An aspartate on a helix of the target, a DUF503 domain-containing protein from a Chloroflexota bacterium, sits at the center of this nanobody's site. Arginines flank it, with a patch of leucines and alanines and a strand nearby.

Target sequence: MTSKGAPLCSRAPQIPRMIMKSCVNWSKMNSFLAAKVVIGVARIVLHVPESGSLKSKRQVVSGLLRRLRQELKVAAAEVGELDRWQLAEIAIVTVSGDGRQADRVLAAALAFVEAHADGAQVTDVSTELLPL

Starting nanobody sequence: QVQLVESGGGLVQAGGSLRLSCAASGISIIVLYMAWYRQDPGKQRALVARIGFTGYIDYDDSVKGRFTISRDNAKNTVHLQMNSLKPEDTAVYYCNAERTGGMGEYWGQGTQVTVSS

The two are predicted to dock like this:
């Protein structure tokens, strides 16, 4: 990534980093404000210190994923660290009518993971909201 | 125990700036909605700005373009940068934290902001 100094005045779709008070992103800013569909994504890394095999790690993680789907009605899957006995990366995805609601659902999902992880610990979280 | 401690309030002339800080302890702010409210005498507290789990931000219309809420997850702190201050911004400002799922709400002690003309 080499563009750093000059604002881009273009019609190409880009998600602005933050509200930077720049005229370059008025159309994208209006899209955020008018967006009727927002996808929320959270990626959560779990440390499972009591696990002694891939099978035991997967049983812990699959139980958590099933509960996330059933209790919170989110999509969820293990997406990384698949070959590690004591680490798992899961992804949680939701769709909502606005960014505020998507944000609330992802926050509830993290709280659920922390409350019901059965000995697993959250060690990293990253999130993104994607207006469509 | 969860505590929120505000700082950065004070007296400033119209057109000036202040930066409010809210340091949280006893819980990580990454699992909370963090917000700033203001209270005028005899009125209910009113939302000024809120920052969510994903960094989604809501501002009251009267402060858009002038105030910026941000968080520093490493320092477990939320800030409100207040620029282009007006006398009507004079109020007690409170830091607020809300757990998702209705599991609790926390308030700081409040910090006075006074904008002189």
């Amino acid at each position: 990534m080499t563009s750093k100094g000059a604002p881009l005045c273009s019609r190409a779709p880009q998600i602005p980093r933050m509200i930077m008070k720049s005229c370059v992103n008025w159309s994208k800013m209006n899209s955020f404000l008018a967006a009727k569909v927002v996808i929320g994504v959270a990626r959560i890394v779990l440390h499972v210190p009591e696990s002694g095999s891939l099978k035991s790690k997967r049983q812990v993680v699959s139980g958590l994923l099933r509960r996330l789907r059933q209790e919170l009605k989110v999509a969820a899957a293990e997406v990384g660290e698949l070959d590690r006995w004591q680490l798992a990366e899961i992804a949680i995805v939701t769709v909502s009518g606005d960014g505020r609601q998507a944000d609330r659902v992802l926050a509830a999902a993290l709280a659920f993971v922390e409350a019901h992880a059965d000995g697993a610990q959250v060690t990293d979280v990253s999130t993104e909201l994607l207006p469509l | 125990q969860v505590q929120l401690v505000e700082s950065g309030g004070g007296l400033v002339q119209a057109g000036g700036s202040l930066r409010l800080s809210c340091a949280a302890s006893g819980i990580s702010i990454i699992v909370l909605y963090m917000a700033w409210y203001r209270q005028d005498p005899g009125k209910q507290r009113a939302l000024v700005a809120r920052i969510g789990f994903t960094g989604y931000i809501d501002y009251d219309d009267s402060v858009k373009g002038r105030f910026t809420i941000s968080r520093d997850n490493a320092k477990n702190t939320v800030h409100l940068q207040m620029n282009s201050l007006k006398p009507e911004d004079t109020a007690v400002y409170y830091c607020n934290a809300e757990r998702t799922g209705g599991m609790g709400e926390y308030w700081g002690q409040g910090t006075q902001v006074t904008v002189s003309s």

Numbering runs sequentially along each chain, without an antibody scheme. The aspartate is target Asp103, which initially forms hydrogen bonds with binder Tyr33 in CDR1 and Phe53 and Thr54 in CDR2. All structures and binding changes here come from a model's prediction of each variant's interface, and none is measured.

## Round 1

What follows from Val31Ala/Gly102Ser, when binder Val31 in CDR1 grazes target Leu110 and Glu114, and binder Gly102 in CDR3 has no lasting contact?

The variant ranks about level, so the start remains the working design. The pose shifts and Ala31 rests against target Leu110, while Ser102 finds no steady partner.

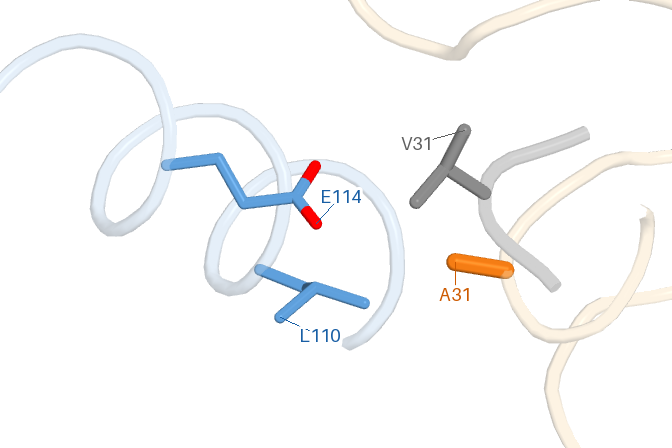
Val31Ala is shown with the old side chain gray, the new one orange, and target Leu110 and Glu114 blue. In every panel, a dashed line is a polar contact in that particular model; the text goes by what most predictions agree on, which may be fewer bonds.

## Round 2

Binder Tyr33 lies against target Asp103, Arg104 and Ala107, and binder Thr54 against target Asp103, Leu106, Thr127 and Leu129. How does Tyr33Trp/Thr54Tyr fare?

It ranks worse and is dropped. The nanobody cannot be placed reliably. Larger side chains may disturb the hydrogen bonds to Asp103, but this pair does not show which is responsible.

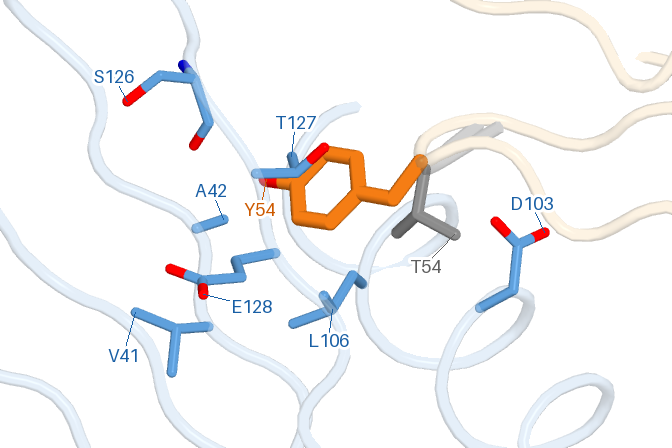
Thr54Tyr is laid onto the earlier design's pose, near target Asp103, Leu106 and Thr127.

## Round 3

What does Thr54Tyr do alone, given that the binder's threonine hydrogen-bonds to target Asp103 through both backbone and side chain?

A weaker binder is expected, and the working design stays. The pose is again uncertain. Tyrosine probably cannot fit between helix and strand or put its hydroxyl where threonine does.

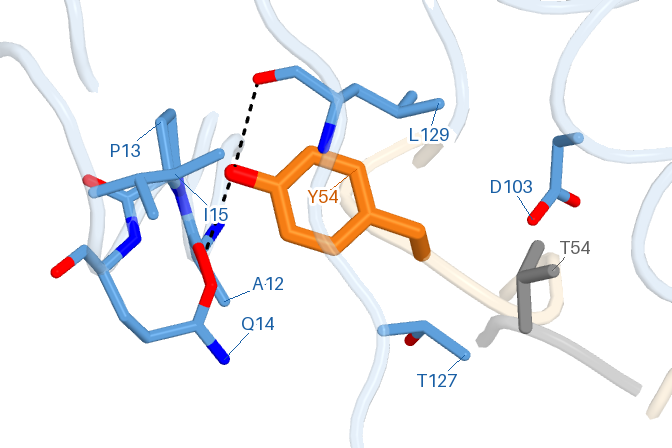
Thr54Tyr appears with target residues including Asp103, Thr127 and Leu129.

## Round 4

Binder Ile57 in CDR2 makes no consistent contact with the target. What is the effect of Ile57Val?

The ranking hardly moves, and isoleucine stays. That fits a position outside the interface, although the variant's pose is too uncertain to interpret.

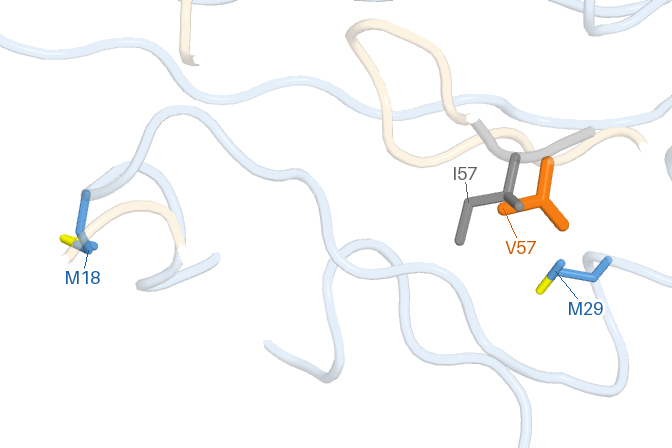
Ile57Val is drawn with target Met18 and Met29.

## Round 5

Binder Phe53 lies against target Leu106, Ala107, Leu110, Val125 and Thr127, while binder Thr100 in CDR3 touches target Ala107. Where does Phe53Ile/Thr100Gly rank?

It ranks far better and becomes the working design. Ile53 keeps the helix contacts and adds a backbone hydrogen bond to target Thr127. Gly100 only brushes the target's alanines, and binder Met103 now reaches target Ala111. Smaller side chains may let both loops settle closer, though neither substitution can be credited alone.

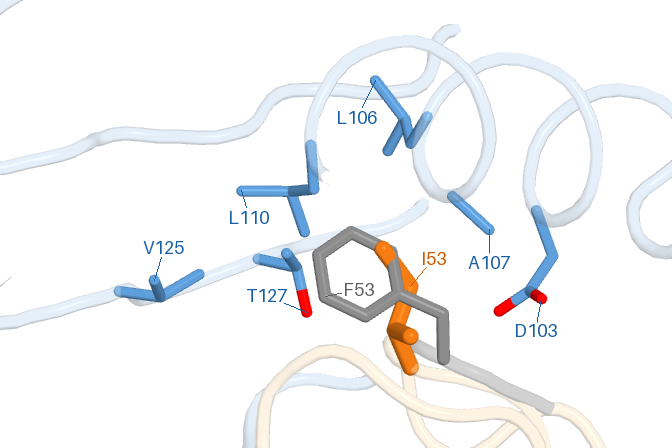
Phe53Ile is shown among target Asp103, Leu106, Ala107, Leu110, Val125 and Thr127.

## Round 6

Binder Asp58 in CDR2 forms a salt bridge with target Arg100, and binder Met103 in CDR3 rests on target Ala111. What comes of Asp58Gln/Met103Leu?

The variant is expected to be a weaker binder and is set aside. Both new residues touch the same partners, but neutral glutamine cannot form the salt bridge. That loss is a plausible cause, though leucine's different shape may contribute.

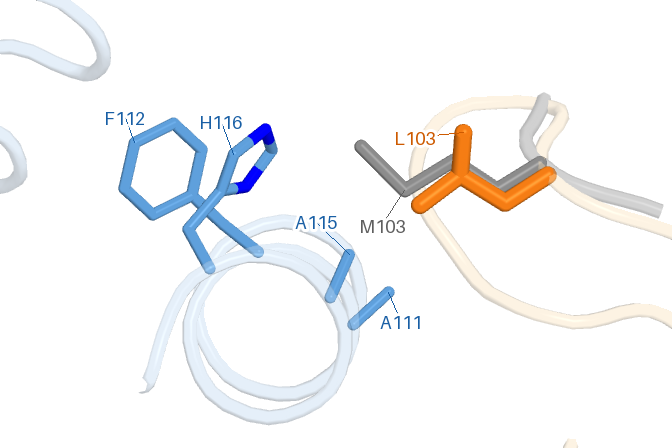
Met103Leu appears beside target Ala111, Phe112, Ala115 and His116.

## Round 7

How does Tyr56Gln/Arg99Tyr compare, when binder Tyr56 in CDR2 covers target Gly99, Arg100, Asp103 and Leu129, and binder Arg99 in CDR3 pairs with target Glu114?

It ranks far worse, and neither substitution is kept. Gln56 loses target Arg100, Tyr99 trades the salt bridge for contact with target Ala111, and binder Tyr33 no longer rests against target Arg104. Losing the charge pair, the aromatic cover or both could explain the drop.

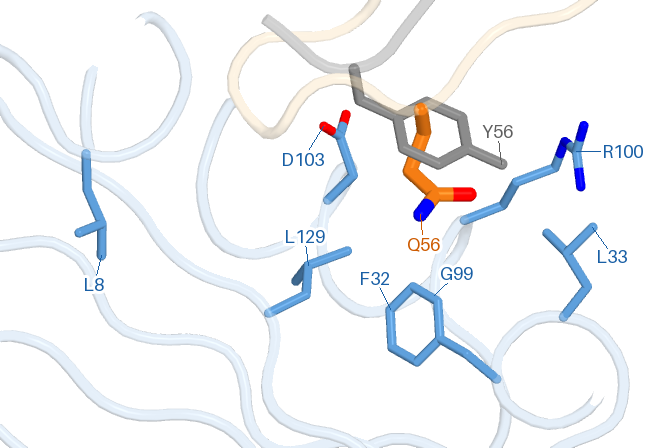
Tyr56Gln is drawn with target residues including Gly99, Arg100, Asp103 and Leu129.

## Round 8

In CDR2, binder Gly52 skims target Asp103, and binder Ile53 sits on target Leu106, Ala107 and Leu110. What happens with Gly52Asn/Ile53Tyr?

A far weaker binder is expected, so the working design stands. No dependable pose emerges to explain this, but added bulk may crowd the loop against the helix.

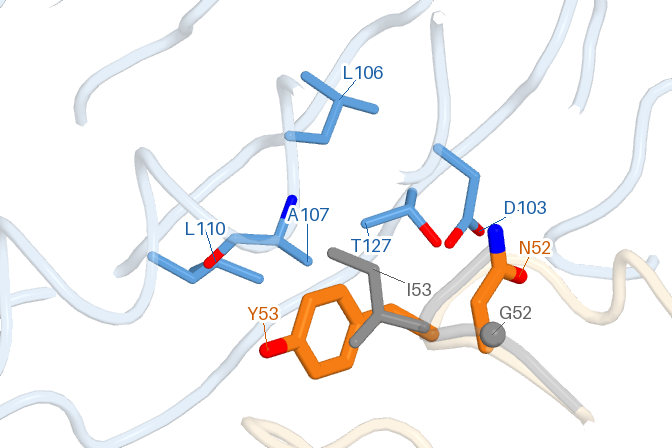
Gly52Asn/Ile53Tyr is laid onto the earlier design's pose, near target Asp103, Leu106, Ala107, Leu110 and Thr127.

## Round 9

Binder Tyr33 hydrogen-bonds to target Asp103 and the backbone of Arg104, while binder Ile53 occupies the hydrophobic patch. Where does Tyr33Glu/Ile53Leu land?

This pair ranks better and is carried forward. Glu33 forms salt bridges with target Arg100 and Arg104, despite lying near the negative Asp103. Leu53 keeps both backbone hydrogen bonds but, within the patch, touches only target Ala107. Elsewhere, binder Arg50 meets the like-charged target Arg100, binder Asp58 loses its salt bridge, and binder Thr54 reaches target Glu128. The new charge pairs probably outweigh the costs, though this round cannot separate the substitutions.

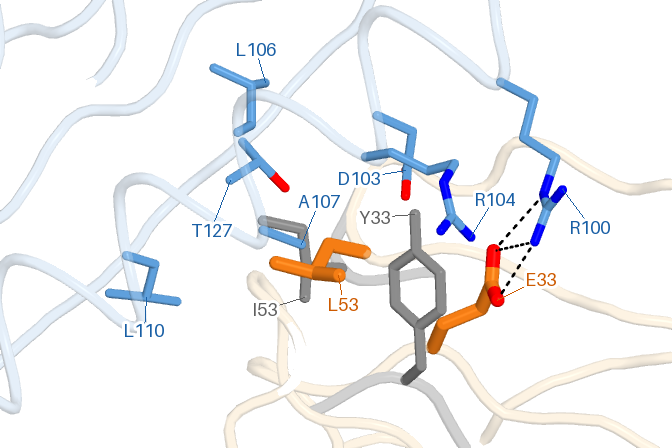
Tyr33Glu/Ile53Leu appears with target residues including Arg100, Asp103, Arg104 and Ala107.

## Round 10

Binder Ile30 in CDR1 just reaches target Val125. What does Ile30Phe change?

The ranking is essentially unchanged, and Ile30 stays. The ring rests more fully on Val125 while binder Thr54 loses target Glu128, suggesting little net benefit.

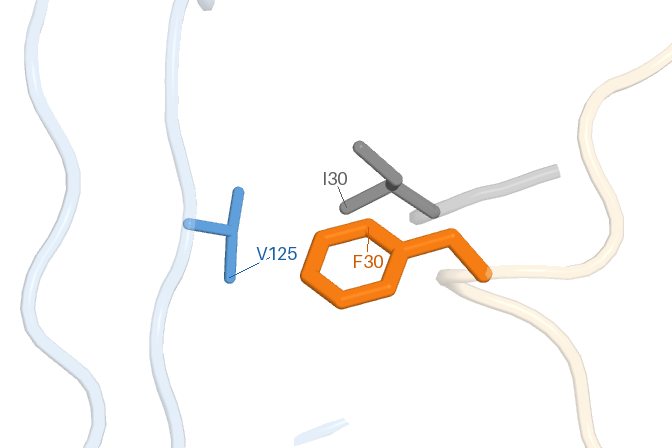
Ile30Phe is shown beside target Val125.

## Round 11

With binder Asp58 now only grazing target Arg100, how does Asp58Asn fare?

It ranks about the same and is not adopted. Asn58 makes similarly slight contact. With the salt bridge already gone, this charge seems to matter little.

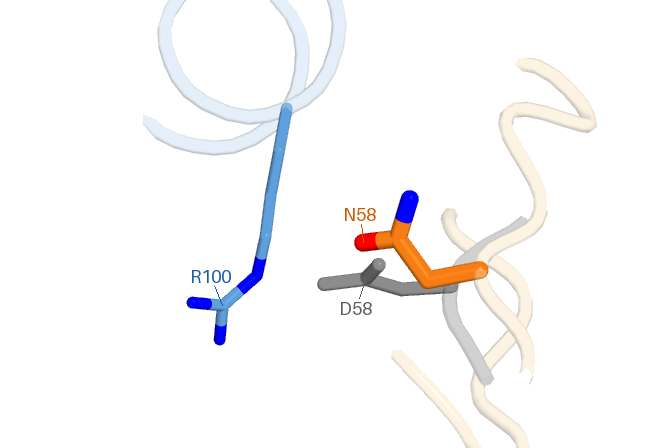
Asp58Asn is drawn next to target Arg100.

## Round 12

Binder Arg50 in CDR2 leans on target Arg100, and binder Thr54 hydrogen-bonds to target Asp103 while touching the strand from Thr127 to Leu129. What results from Arg50Thr/Thr54Ser?

The variant ranks far worse and is discarded. Thr50 has no stable contact, so the like-charge pairing and its packing both disappear. Ser54 keeps its hydrogen bonds and adds a backbone one to target Thr127, but sits less snugly against Asp103. Lost packing at either position may be responsible.

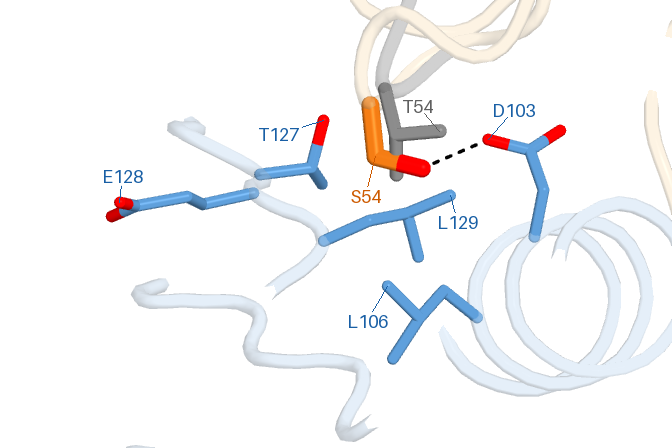
Thr54Ser appears among target Asp103, Leu106, Thr127, Glu128 and Leu129.

## Round 13

What does Gly52Ser/Arg99His do, where binder Gly52 lightly touches target Asp103 and binder Arg99 forms a salt bridge with target Glu114?

It is expected to be a far weaker binder and is not kept. Its placement is unreliable, so contacts offer no explanation. Serine may crowd the loop, and the shorter, mostly neutral histidine is unlikely to preserve the bridge.

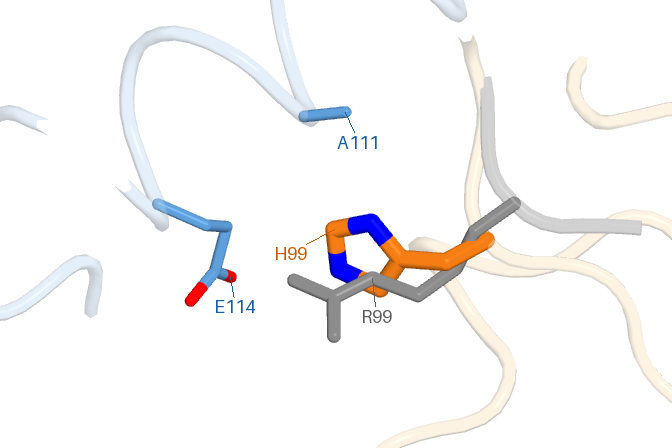
Arg99His is shown with target Ala111 and Glu114.

## Round 14

Binder Leu53 touches target Ala107 and makes backbone hydrogen bonds to target Asp103 and Thr127. How does Leu53Ile compare?

Isoleucine ranks better and joins the working design. The pose shifts, Ile53 keeps those contacts and regains target Leu106, and binder Thr54 leaves target Glu128. Branching nearer the backbone probably suits this patch. The variant differs from the round 5 design only by Tyr33Glu and outranks it, so the glutamate is favored in its own right.

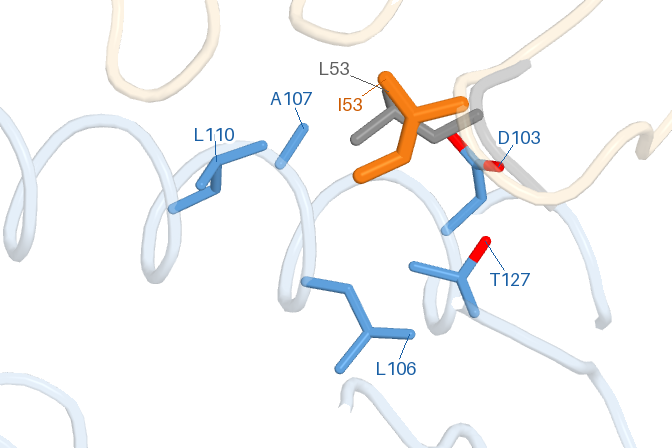
Leu53Ile is drawn among target Asp103, Leu106, Ala107, Leu110 and Thr127.

## Round 15

Binder Tyr56 still covers target Gly99, Arg100, Asp103 and Leu129. What is the effect of Tyr56His?

The two rank about equally, and tyrosine stays. In a shifted pose, His56 loses target Asp103 but hydrogen-bonds to the backbone of target Arg100, while binder Met103 gains target Ala115. A smaller aromatic ring apparently serves about as well.

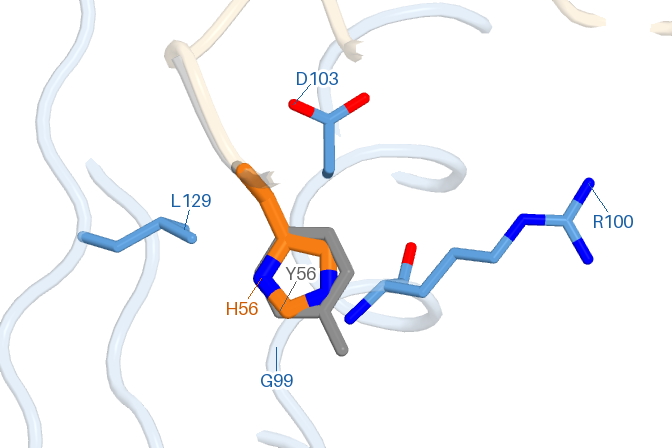
Tyr56His appears with target Gly99, Arg100, Asp103 and Leu129.

## What the target wants

The best design overall is that of round 14. It carries Tyr33Glu/Phe53Ile/Thr100Gly, ranks far better than the start, and has a confidently predicted interface.

Final sequence: QVQLVESGGGLVQAGGSLRLSCAASGISIIVLEMAWYRQDPGKQRALVARIGITGYIDYDDSVKGRFTISRDNAKNTVHLQMNSLKPEDTAVYYCNAERGGGMGEYWGQGTQVTVSS

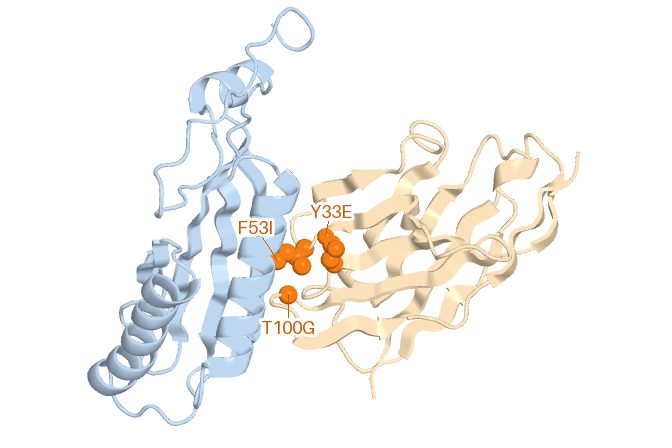
The whole final complex shows the target in pale blue and the binder in pale orange, with side chains that differ from the start as orange spheres.

The predictions favor a compact CDR2 hydrogen-bonded to target Asp103 and Thr127. On the binder, that means isoleucine over leucine at 53, against target Leu106 and Ala107, threonine at 54, and an aromatic ring at 56.

Around this core they favor complementary charges, with binder Glu33 facing target Arg100 and binder Arg99 facing target Glu114. Binder Val31 and Met103 add hydrophobic contact with target Leu110 and Ala111, respectively. Support for binder Arg50, Gly52, Arg99, Gly100 and Met103 comes only from paired substitutions, so it is less certain.

The predictions disfavor tyrosine at binder position 54 and, more tentatively, added bulk at 52 and 53, loss of the charge at 99, or shortening 50 and 54 together. The substitutions tried at binder positions 30, 31, 57 and 102 make little predicted difference.